# Varying a minibinder against a Chitinophagaceae polyketide cyclase / dehydrase

The target is a polyketide cyclase / dehydrase and lipid transport protein from Chitinophagaceae, or possibly one domain of it.

Target sequence: MAKAYAFITRWQVRAPLPEVWDLIYDSVQWPQWWKGVLAVSVIKAGDETGVGGVRKYTWKSVLPYRLEFDMELVVIDRYRYMKGVAAGELDGIGEWYFEEKDGITYVQYNWNVFTRKVWMNACHFMLKPVFEFNHHQVMAWGAKGLARKLNAELLSCRSNAY

Starting binder: GKKKTKGEEEAEHRADIEEDVRNLKALFDRLKRLFRDEMDAVFGAGTPIALFLQRIFNAPMDILFEIIKNDFIRNQ

Predicted structure:
């Protein structure tokens, strides 16, 4: 792998964990509430738990380009954790963590992305802030969309790049 | 919870757009600062060559920002 980027995003939403989980798990419906998700389609159905399922995602941020990749769900621990492996225009590993405490659902998304294009590595000086902007923007839209869909208070949305 | 009025939803939408535009501007300002810092490091701050390179970088970046901003607003 030529280059790796790591992002951690944390959302805090005053909403029941099962409702938050269901919205994130049912990604075919993301375009209805998650600004910047243009399309999600099922490529392959998973087993009865959803593992092995593959879905294609098309994303857009404020910047005028579209990003498309497939995500295979490889681990599902209901109401606690989901892990997906992405391939396409980006290769990556996405992990969702869920916890509820005192009526607040804490969601953490870890996104580890890899690029194979040599020119992108040579231009990383200027591309890194653009990748950070895109990821933070899309995740902020997700946090707002989820909270509005649930008619819930969004307490925080924080993103870090590593 | 409370049901939002149409006016409240429109104000929220406008506020969202304004926030997104501010964040886009912050990105472009950051890119210009990164270029400035690199040119100053390579050629020396305040030198004619460093200032010239910053001008020819900043002008297209300002134009690109306006193009992307206007396209985003138009599609909202």
């Amino acid at each position: 792998m030529a280059k790796a980027y790591a992002f951690i995003t944390r959302w805090q939403v005053r909403a029941p964990l099962p409702e938050v989980w269901d919205l994130i798990y049912d990604s075919v419906q993301w375009p209805q509430w998650w600004k910047g998700v243009l399309a999600v389609s099922v490529i392959k159905a998973g087993d009865e738990t959803g593992v092995g399922g593959v879905r294609k995602y098309t994303w857009k941020s404020v910047l005028p380009y579209r990003l498309e990749f497939d995500m295979e769900l490889v681990v599902i621990d209901r109401y606690r954790y989901m892990k997906g492996v992405a391939a396409g225009e980006l290769d990556g590993i996405g992990e969702w963590y869920f916890e509820e405490k005192d009526g607040i659902t804490y969601v953490q998304y870890n996104w580890n992305v890899f690029t194979r294009k040599v020119w992108m590595n040579a231009c990383h000086f200027m591309l890194k802030p653009v990748f950070e902007f895109n990821h933070h923007q899309v995740m902020a839209w997700g946090a707002k969309g989820l909270a509005r869909k649930l008619n819930a208070e969004l307490l925080s949305c924080r993103s870090n790049a590593y | 919870g409370k049901k939002k009025t149409k006016g409240e939803e429109e104000a929220e939408h406008r506020a969202d757009i304004e926030e997104d535009v501010r964040n886009l501007k912050a990105l472009f300002d950051r890119l210009k600062r990164l270029f400035r810092d690199e040119m100053d490091a390579v050629f020396g701050a305040g030198t004619p060559i460093a200032l010239f390179l910053q001008r020819i970088f900043n002008a297209p970046m300002d134009i690109l920002f306006e193009i992307i901003k206007n396209d985003f607003i138009r599609n909202q």

All structures and outcomes here are computed predictions, and no binding was measured.

## 1. K2R + D71F

This variant was predicted to bind better than the starting design. In the binder's N-terminal loop, R2 only grazed target N151, as the lysine had. In helix 2, F71 settled against target P64, where the aspartate had made no lasting contact, while binder F72 lost touch with target K35. An aromatic ring suits proline's nonpolar face, but the pairing left the credit uncertain. The variant became the incumbent.

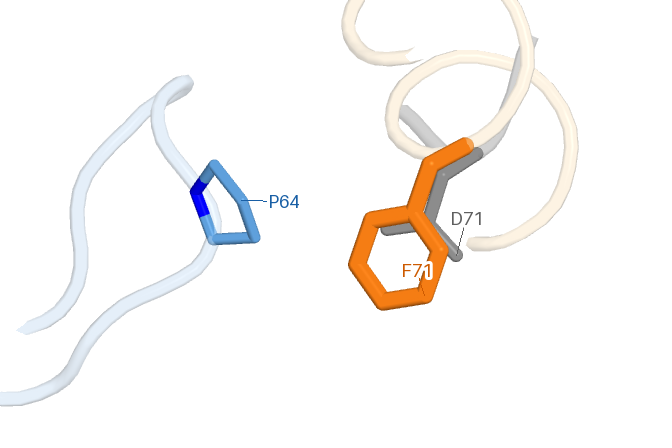
D71F beside target P64, with the old side chain in gray, the new one in orange and target residues in blue. Dashes in these pictures mark polar contacts in a single prediction; some don't hold up in repeat predictions, and the text doesn't count them.

## 2. L24Q + R30K

The pair scored far below the incumbent and was dropped. In helix 1, L24 had rested against target V62 and F133, while R30 had lain on target P129 and formed a salt bridge with E132. The variant could not be placed reliably. A polar amide may suit the leucine's greasy site poorly, though lysine could also have been an inadequate stand-in for arginine.

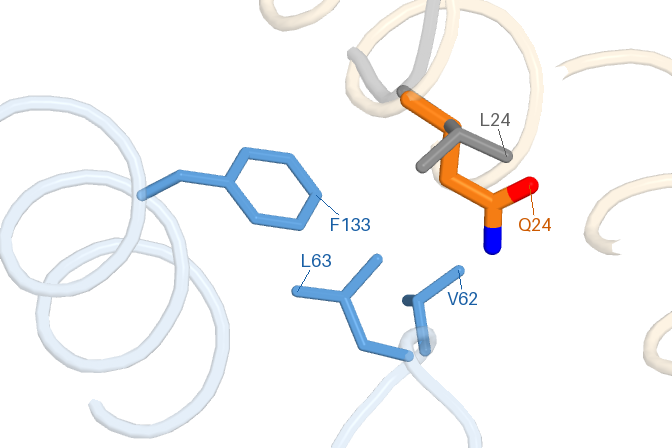
L24Q near target V62, L63 and F133, with the variant overlaid on the earlier design's pose.

## 3. F71M + F72Y

These helix 2 substitutions ranked level with the incumbent. M71 only brushed target P64. Y72 preserved the ring's packing against target V62 and W141, and its hydroxyl added a hydrogen bond to target K35. Either both changes mattered little or they cancelled, and neither was kept.

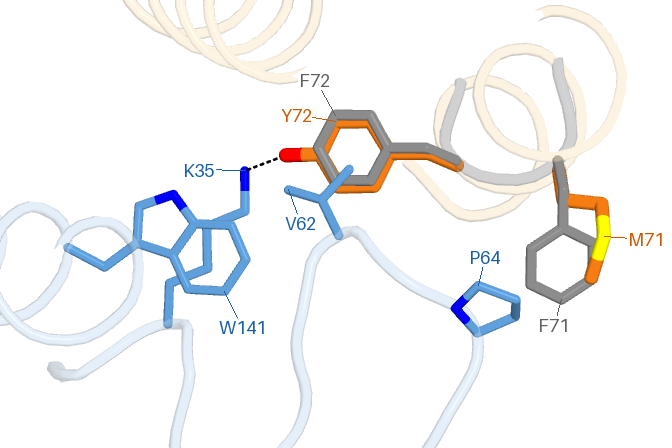
F71M and F72Y with target K35, V62, P64 and W141.

## 4. F72Y

On its own, F72Y brought no appreciable predicted change. The tyrosine again met target V62 and W141 and hydrogen-bonded to K35. An exposed lysine is already well solvated, which may be why the new bond added so little. The incumbent stayed, and the result suggested that F71M had been roughly neutral too.

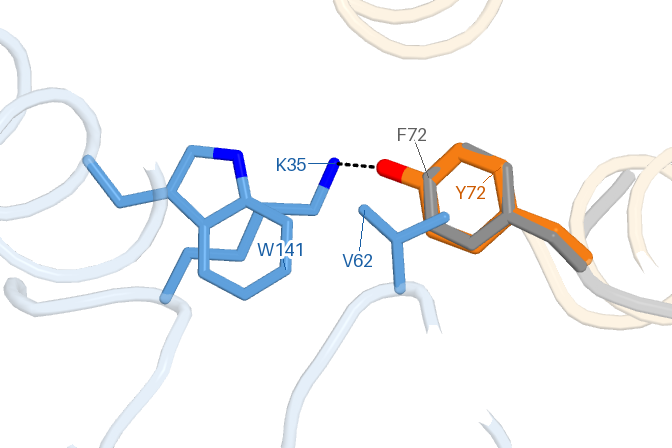
F72Y among target K35, V62 and W141.

## 5. L31M + I68F

The variant scored about the same as the incumbent and was not adopted. In helix 1, L31 had covered target M126, P129 and V130, whereas methionine held only M126. In helix 2, F68 lay against target L63 and P64, just as isoleucine had. Both sites remained hydrophobic, which probably made the new shapes tolerable.

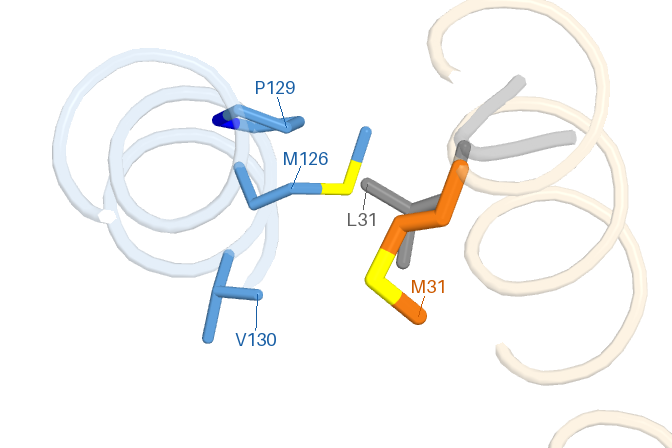
L31M beside target M126, P129 and V130.

## 6. E19R + L34N

A large predicted loss ruled out this helix 1 pair. E19 had formed a salt bridge with target K144, and L34 had leaned on target P129. With no trustworthy pose, the cause can only be inferred: arginine would bring positive charge toward a lysine, and asparagine would replace a nonpolar contact with a polar group.

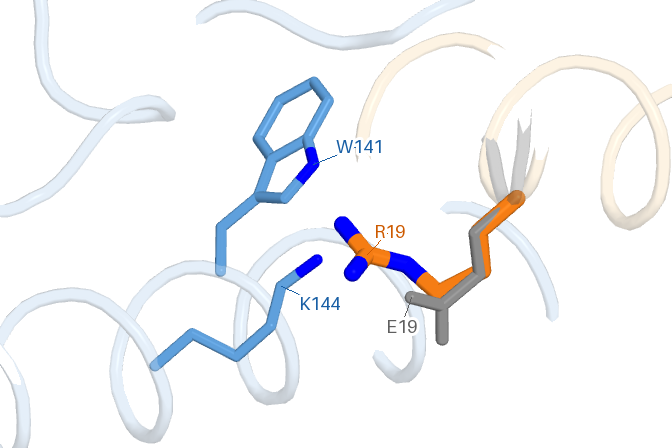
E19R near target W141 and K144, with the variant superimposed on the earlier design's pose.

## 7. L27K + L31E

This variant ranked far lower than the incumbent and was discarded. Both helix 1 leucines had contacted target P129 and V130, with L27 also reaching F133 and L31 reaching M126. The binder now sat differently. K27 lay along target P129, E132 and F133, while E31 touched P129 and formed a salt bridge with target K128 but approached the like-charged E132. Neither held V130, and the new ion pair apparently could not make up for charging a hydrophobic patch.

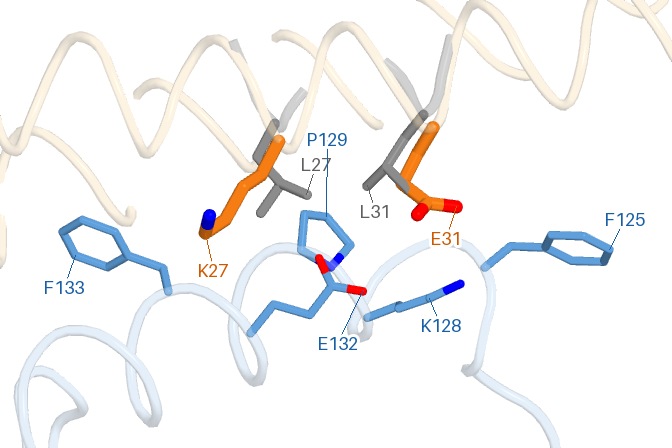
L27K and L31E with target F125, K128, P129, E132 and F133, the old binder overlaid on the new pose.

## 8. D40N + V42I + P48K + F72Y

Together these substitutions gave a predicted gain. Y72 again added its hydrogen bond to target K35 while staying against V62 and W141, but that change had been neutral alone. Positions 40 and 42 in helix 1 and 48 in helix 2 had no persistent target contact before or after, so the contacts do not explain the gain. An effect on the binder's fold or overall charge is possible. All four were carried into the new incumbent.

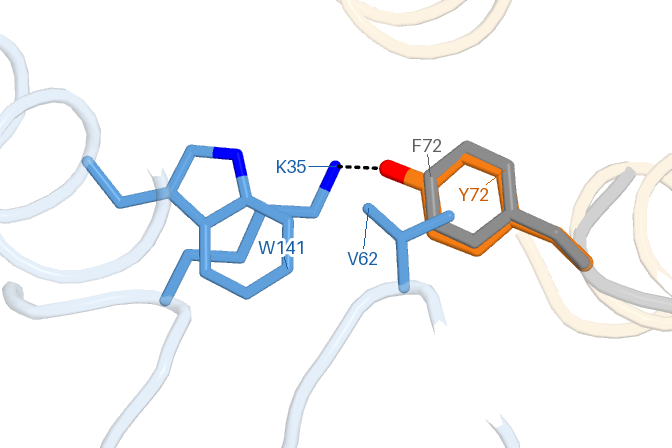
F72Y next to target K35, V62 and W141.

## 9. E12D + L24I + L31D + Y72F

The combination was predicted to bind far worse, and the incumbent stood. No dependable pose emerged. E12D shortened the helix 1 acid paired with target R148, L24I reshaped the side chain against target V62 and F133, and Y72F removed the hydroxyl bonded to target K35. L31D is the likeliest suspect, since it aimed a charge at nonpolar target M126, P129 and V130, but it was not tested alone.

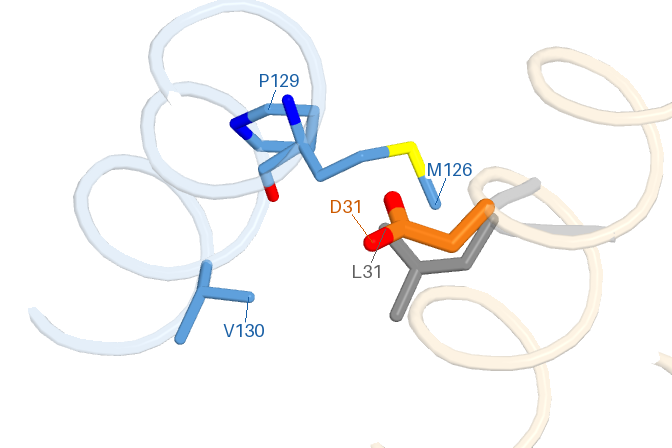
L31D near target M126, P129 and V130, with the variant placed on the earlier design's pose.

## 10. F71I

F71I left the ranking essentially unchanged and was not retained. Isoleucine made no stable contact with the target, so the phenylalanine's packing against target P64 seemed dispensable. If position 71 contributed to the first variant's gain, losing the aspartate may have mattered more than gaining a ring.

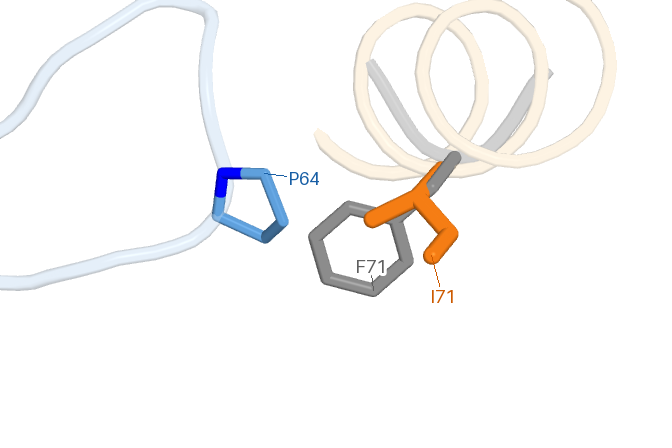
F71I beside target P64.

## 11. E38F

This substitution scored above the incumbent and replaced it. The glutamate in helix 1 had made no sustained contact, whereas phenylalanine reached target F125. Two aromatic rings can bury nonpolar surface against each other, so the gain could reflect that packing, the removal of a charge near a hydrophobic patch, or both.

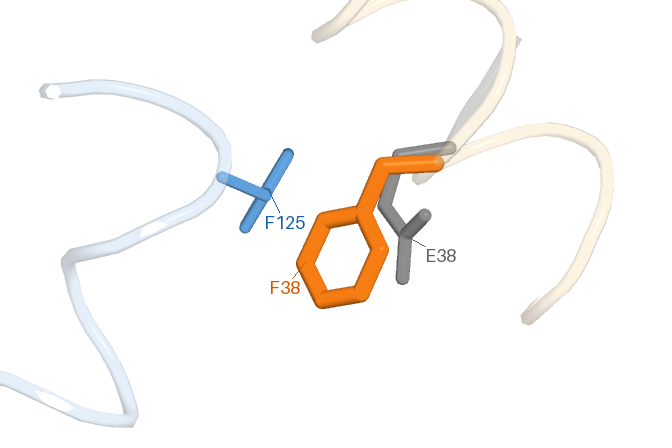
E38F beside target F125.

## 12. D20F + L24M + L27Y + Q76R

The variant fell far below the incumbent and was set aside. Its placement on the target was unreliable. In helix 1, D20 had formed a salt bridge with target K35 and hydrogen bonds with Q137 and W141, which phenylalanine cannot supply. L24M and L27Y altered the packing around target F133, and Q76R put a positive charge where the C-terminal glutamine had hydrogen-bonded to target K35. Any of these could have contributed.

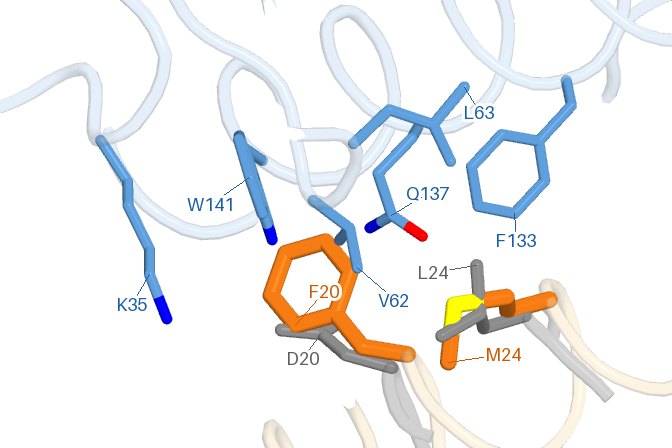
D20F and L24M near target K35, V62, L63, F133, Q137 and W141, with the variant overlaid on the earlier design's pose.

## 13. E12R + D16E + N23G + L34N

These helix 1 changes ranked lower and were not kept. R12 still lay against target R148, but like charges now faced each other in place of a salt bridge. E16 retained the aspartate's bridge to R148 and lost the one to target K144. G23, a poor helix former, skimmed target F133 but no longer Q137. N34 merely grazed target F125 and P129, where leucine had packed against both and M126. Binder K4 also lost its unfavorable proximity to R148, which was evidently not enough to compensate.

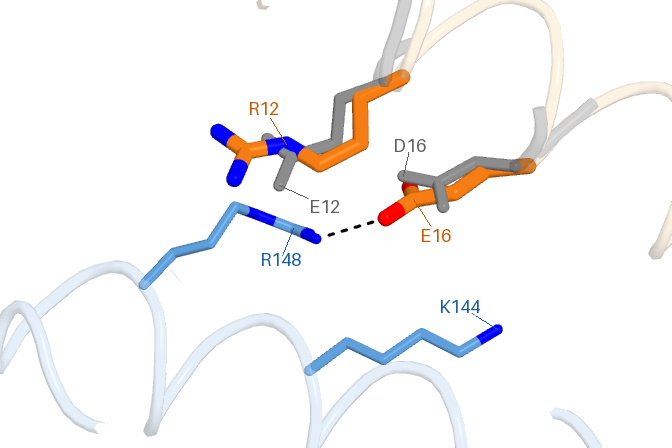
E12R and D16E with target K144 and R148.

## 14. D20N + R30W + F57Y + I68L

The outcome was a large predicted loss, leaving the incumbent in place. The variant had no convincing pose. D20N removed the charge paired with target K35, and R30W removed the one paired with target E132. In helix 2, F57Y added a hydroxyl to the ring against target M126, and I68L reshaped the contact with target L63 and P64. Losing the salt bridges is a plausible cause, though no single substitution can be blamed.

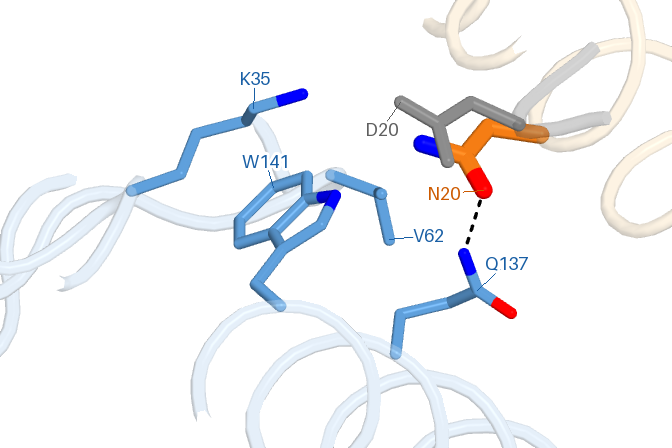
D20N with target K35, V62, Q137 and W141.

## 15. L24A + F38M

This pair scored on a par with the incumbent and was not taken forward. A24 made only glancing contact with target V62 and F133, and M38 no longer held target F125. The contacts do not explain why giving up this packing cost so little. Position 24 apparently tolerates a small nonpolar residue, and E38F may have helped largely by removing the glutamate.

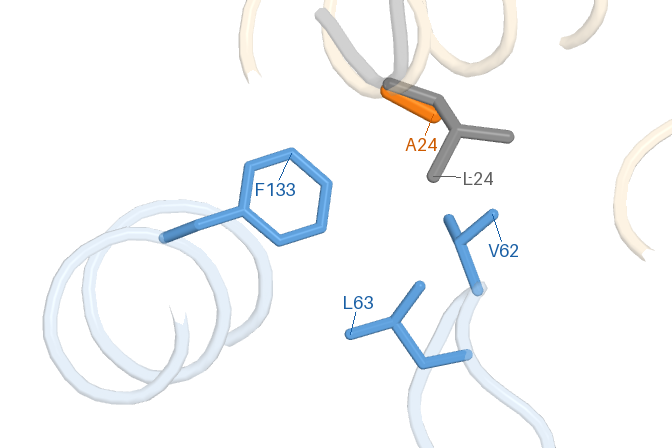
L24A near target V62, L63 and F133.

## 16. R2K

Restoring the original lysine made no real difference to the ranking, so the incumbent kept R2. Both side chains only brushed target N151 from the binder's N-terminal loop. That points toward D71F as the useful part of the first variant, although the surrounding sequence had since changed.

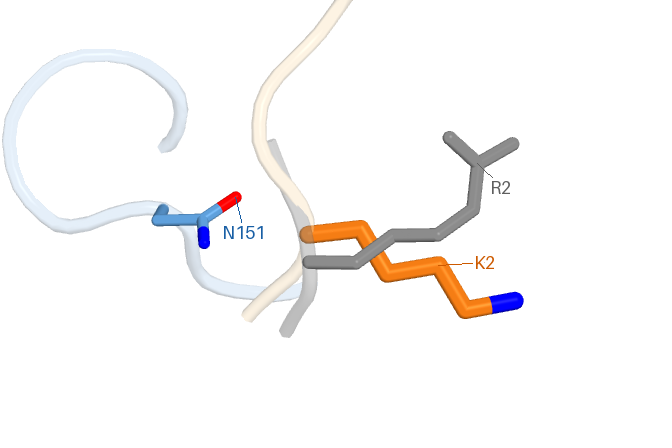
R2K beside target N151.

## 17. L24R

L24R was predicted to bind far worse and was rejected. Arginine still lay against target V62 and F133 and added a hydrogen bond to Q137, while binder N23 gained packing against F133. However, binder L27 lost target V130, binder I68 lost target P64, and binder Y72 lost target V62. Given that alanine had been tolerated, the long, charged side chain probably disturbed the fit of both helices.

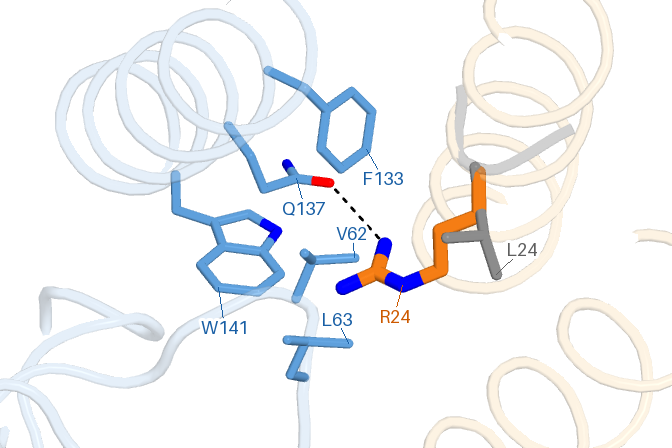
L24R among target V62, L63, F133, Q137 and W141.

## 18. F38K + Q54E + P60A + Q76N

This variant ranked below the incumbent, which stayed. K38 still rested against target F125, but returned a charge to that nonpolar edge. The shorter N76 lost the glutamine's hydrogen bond to target K35 and only grazed target K35 and K60. Binder positions 54 and 60, in helix 2, made no lasting contact in either form. The changes at 38 and 76 are plausible causes, but neither was isolated.

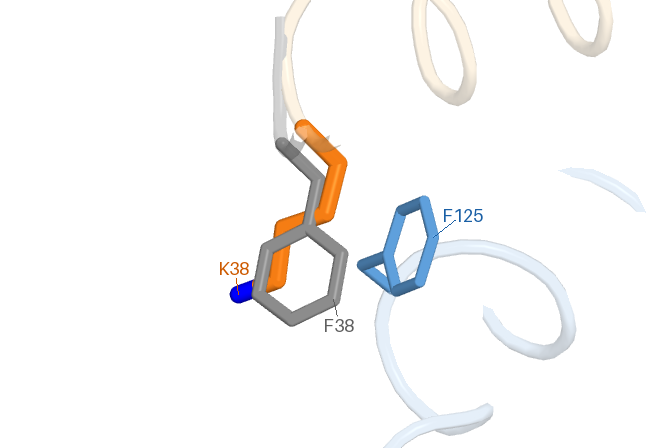
F38K beside target F125.

## The final design

The best design was variant 11, carrying K2R + E38F + D40N + V42I + P48K + D71F + F72Y. It ranked far higher than the start, and its interface was predicted with confidence.

Final binder: GRKKTKGEEEAEHRADIEEDVRNLKALFDRLKRLFRDFMNAIFGAGTKIALFLQRIFNAPMDILFEIIKNFYIRNQ

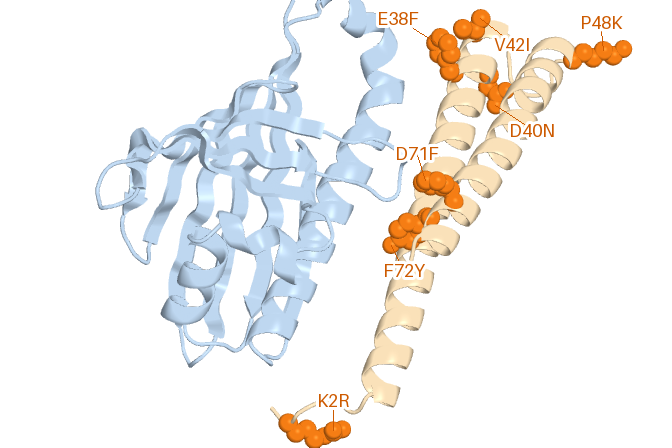
The final complex, with the target in pale blue, the binder in pale orange and side chains that differ from the start as orange spheres.

## What this target wants from a binder

The predictions favor a hydrophobic stripe along binder helix 1, with L27, L31 and L34 covering the target's F125, M126, P129, V130 and F133. Binder position 24, facing target V62 and F133, appears best kept nonpolar and modest in size. At binder position 38, uncharged phenylalanine or methionine did best.

Around that stripe, the favored designs kept complementary charges: binder E12, D16 and E19 facing target K144 and R148, and binder R30 facing target E132. Binder D20 paired with target K35 and hydrogen-bonded to Q137 and W141. These positions were only changed in combinations, so their individual importance is uncertain.

Helix 2 supplied nonpolar cover, with F57 against target M126, isoleucine or phenylalanine at 68 against target L63 and P64, and phenylalanine or tyrosine at 72 against target V62 and W141. Several hydrophobic residues served at binder position 71, and the terminal Q76 hydrogen-bonded to target K35.

The predictions argue against polar or charged residues in the hydrophobic stripe, and against positive charges facing the target's K35, K144 or R148. An added hydrogen bond or salt bridge did not rescue variants that disrupted the nonpolar packing.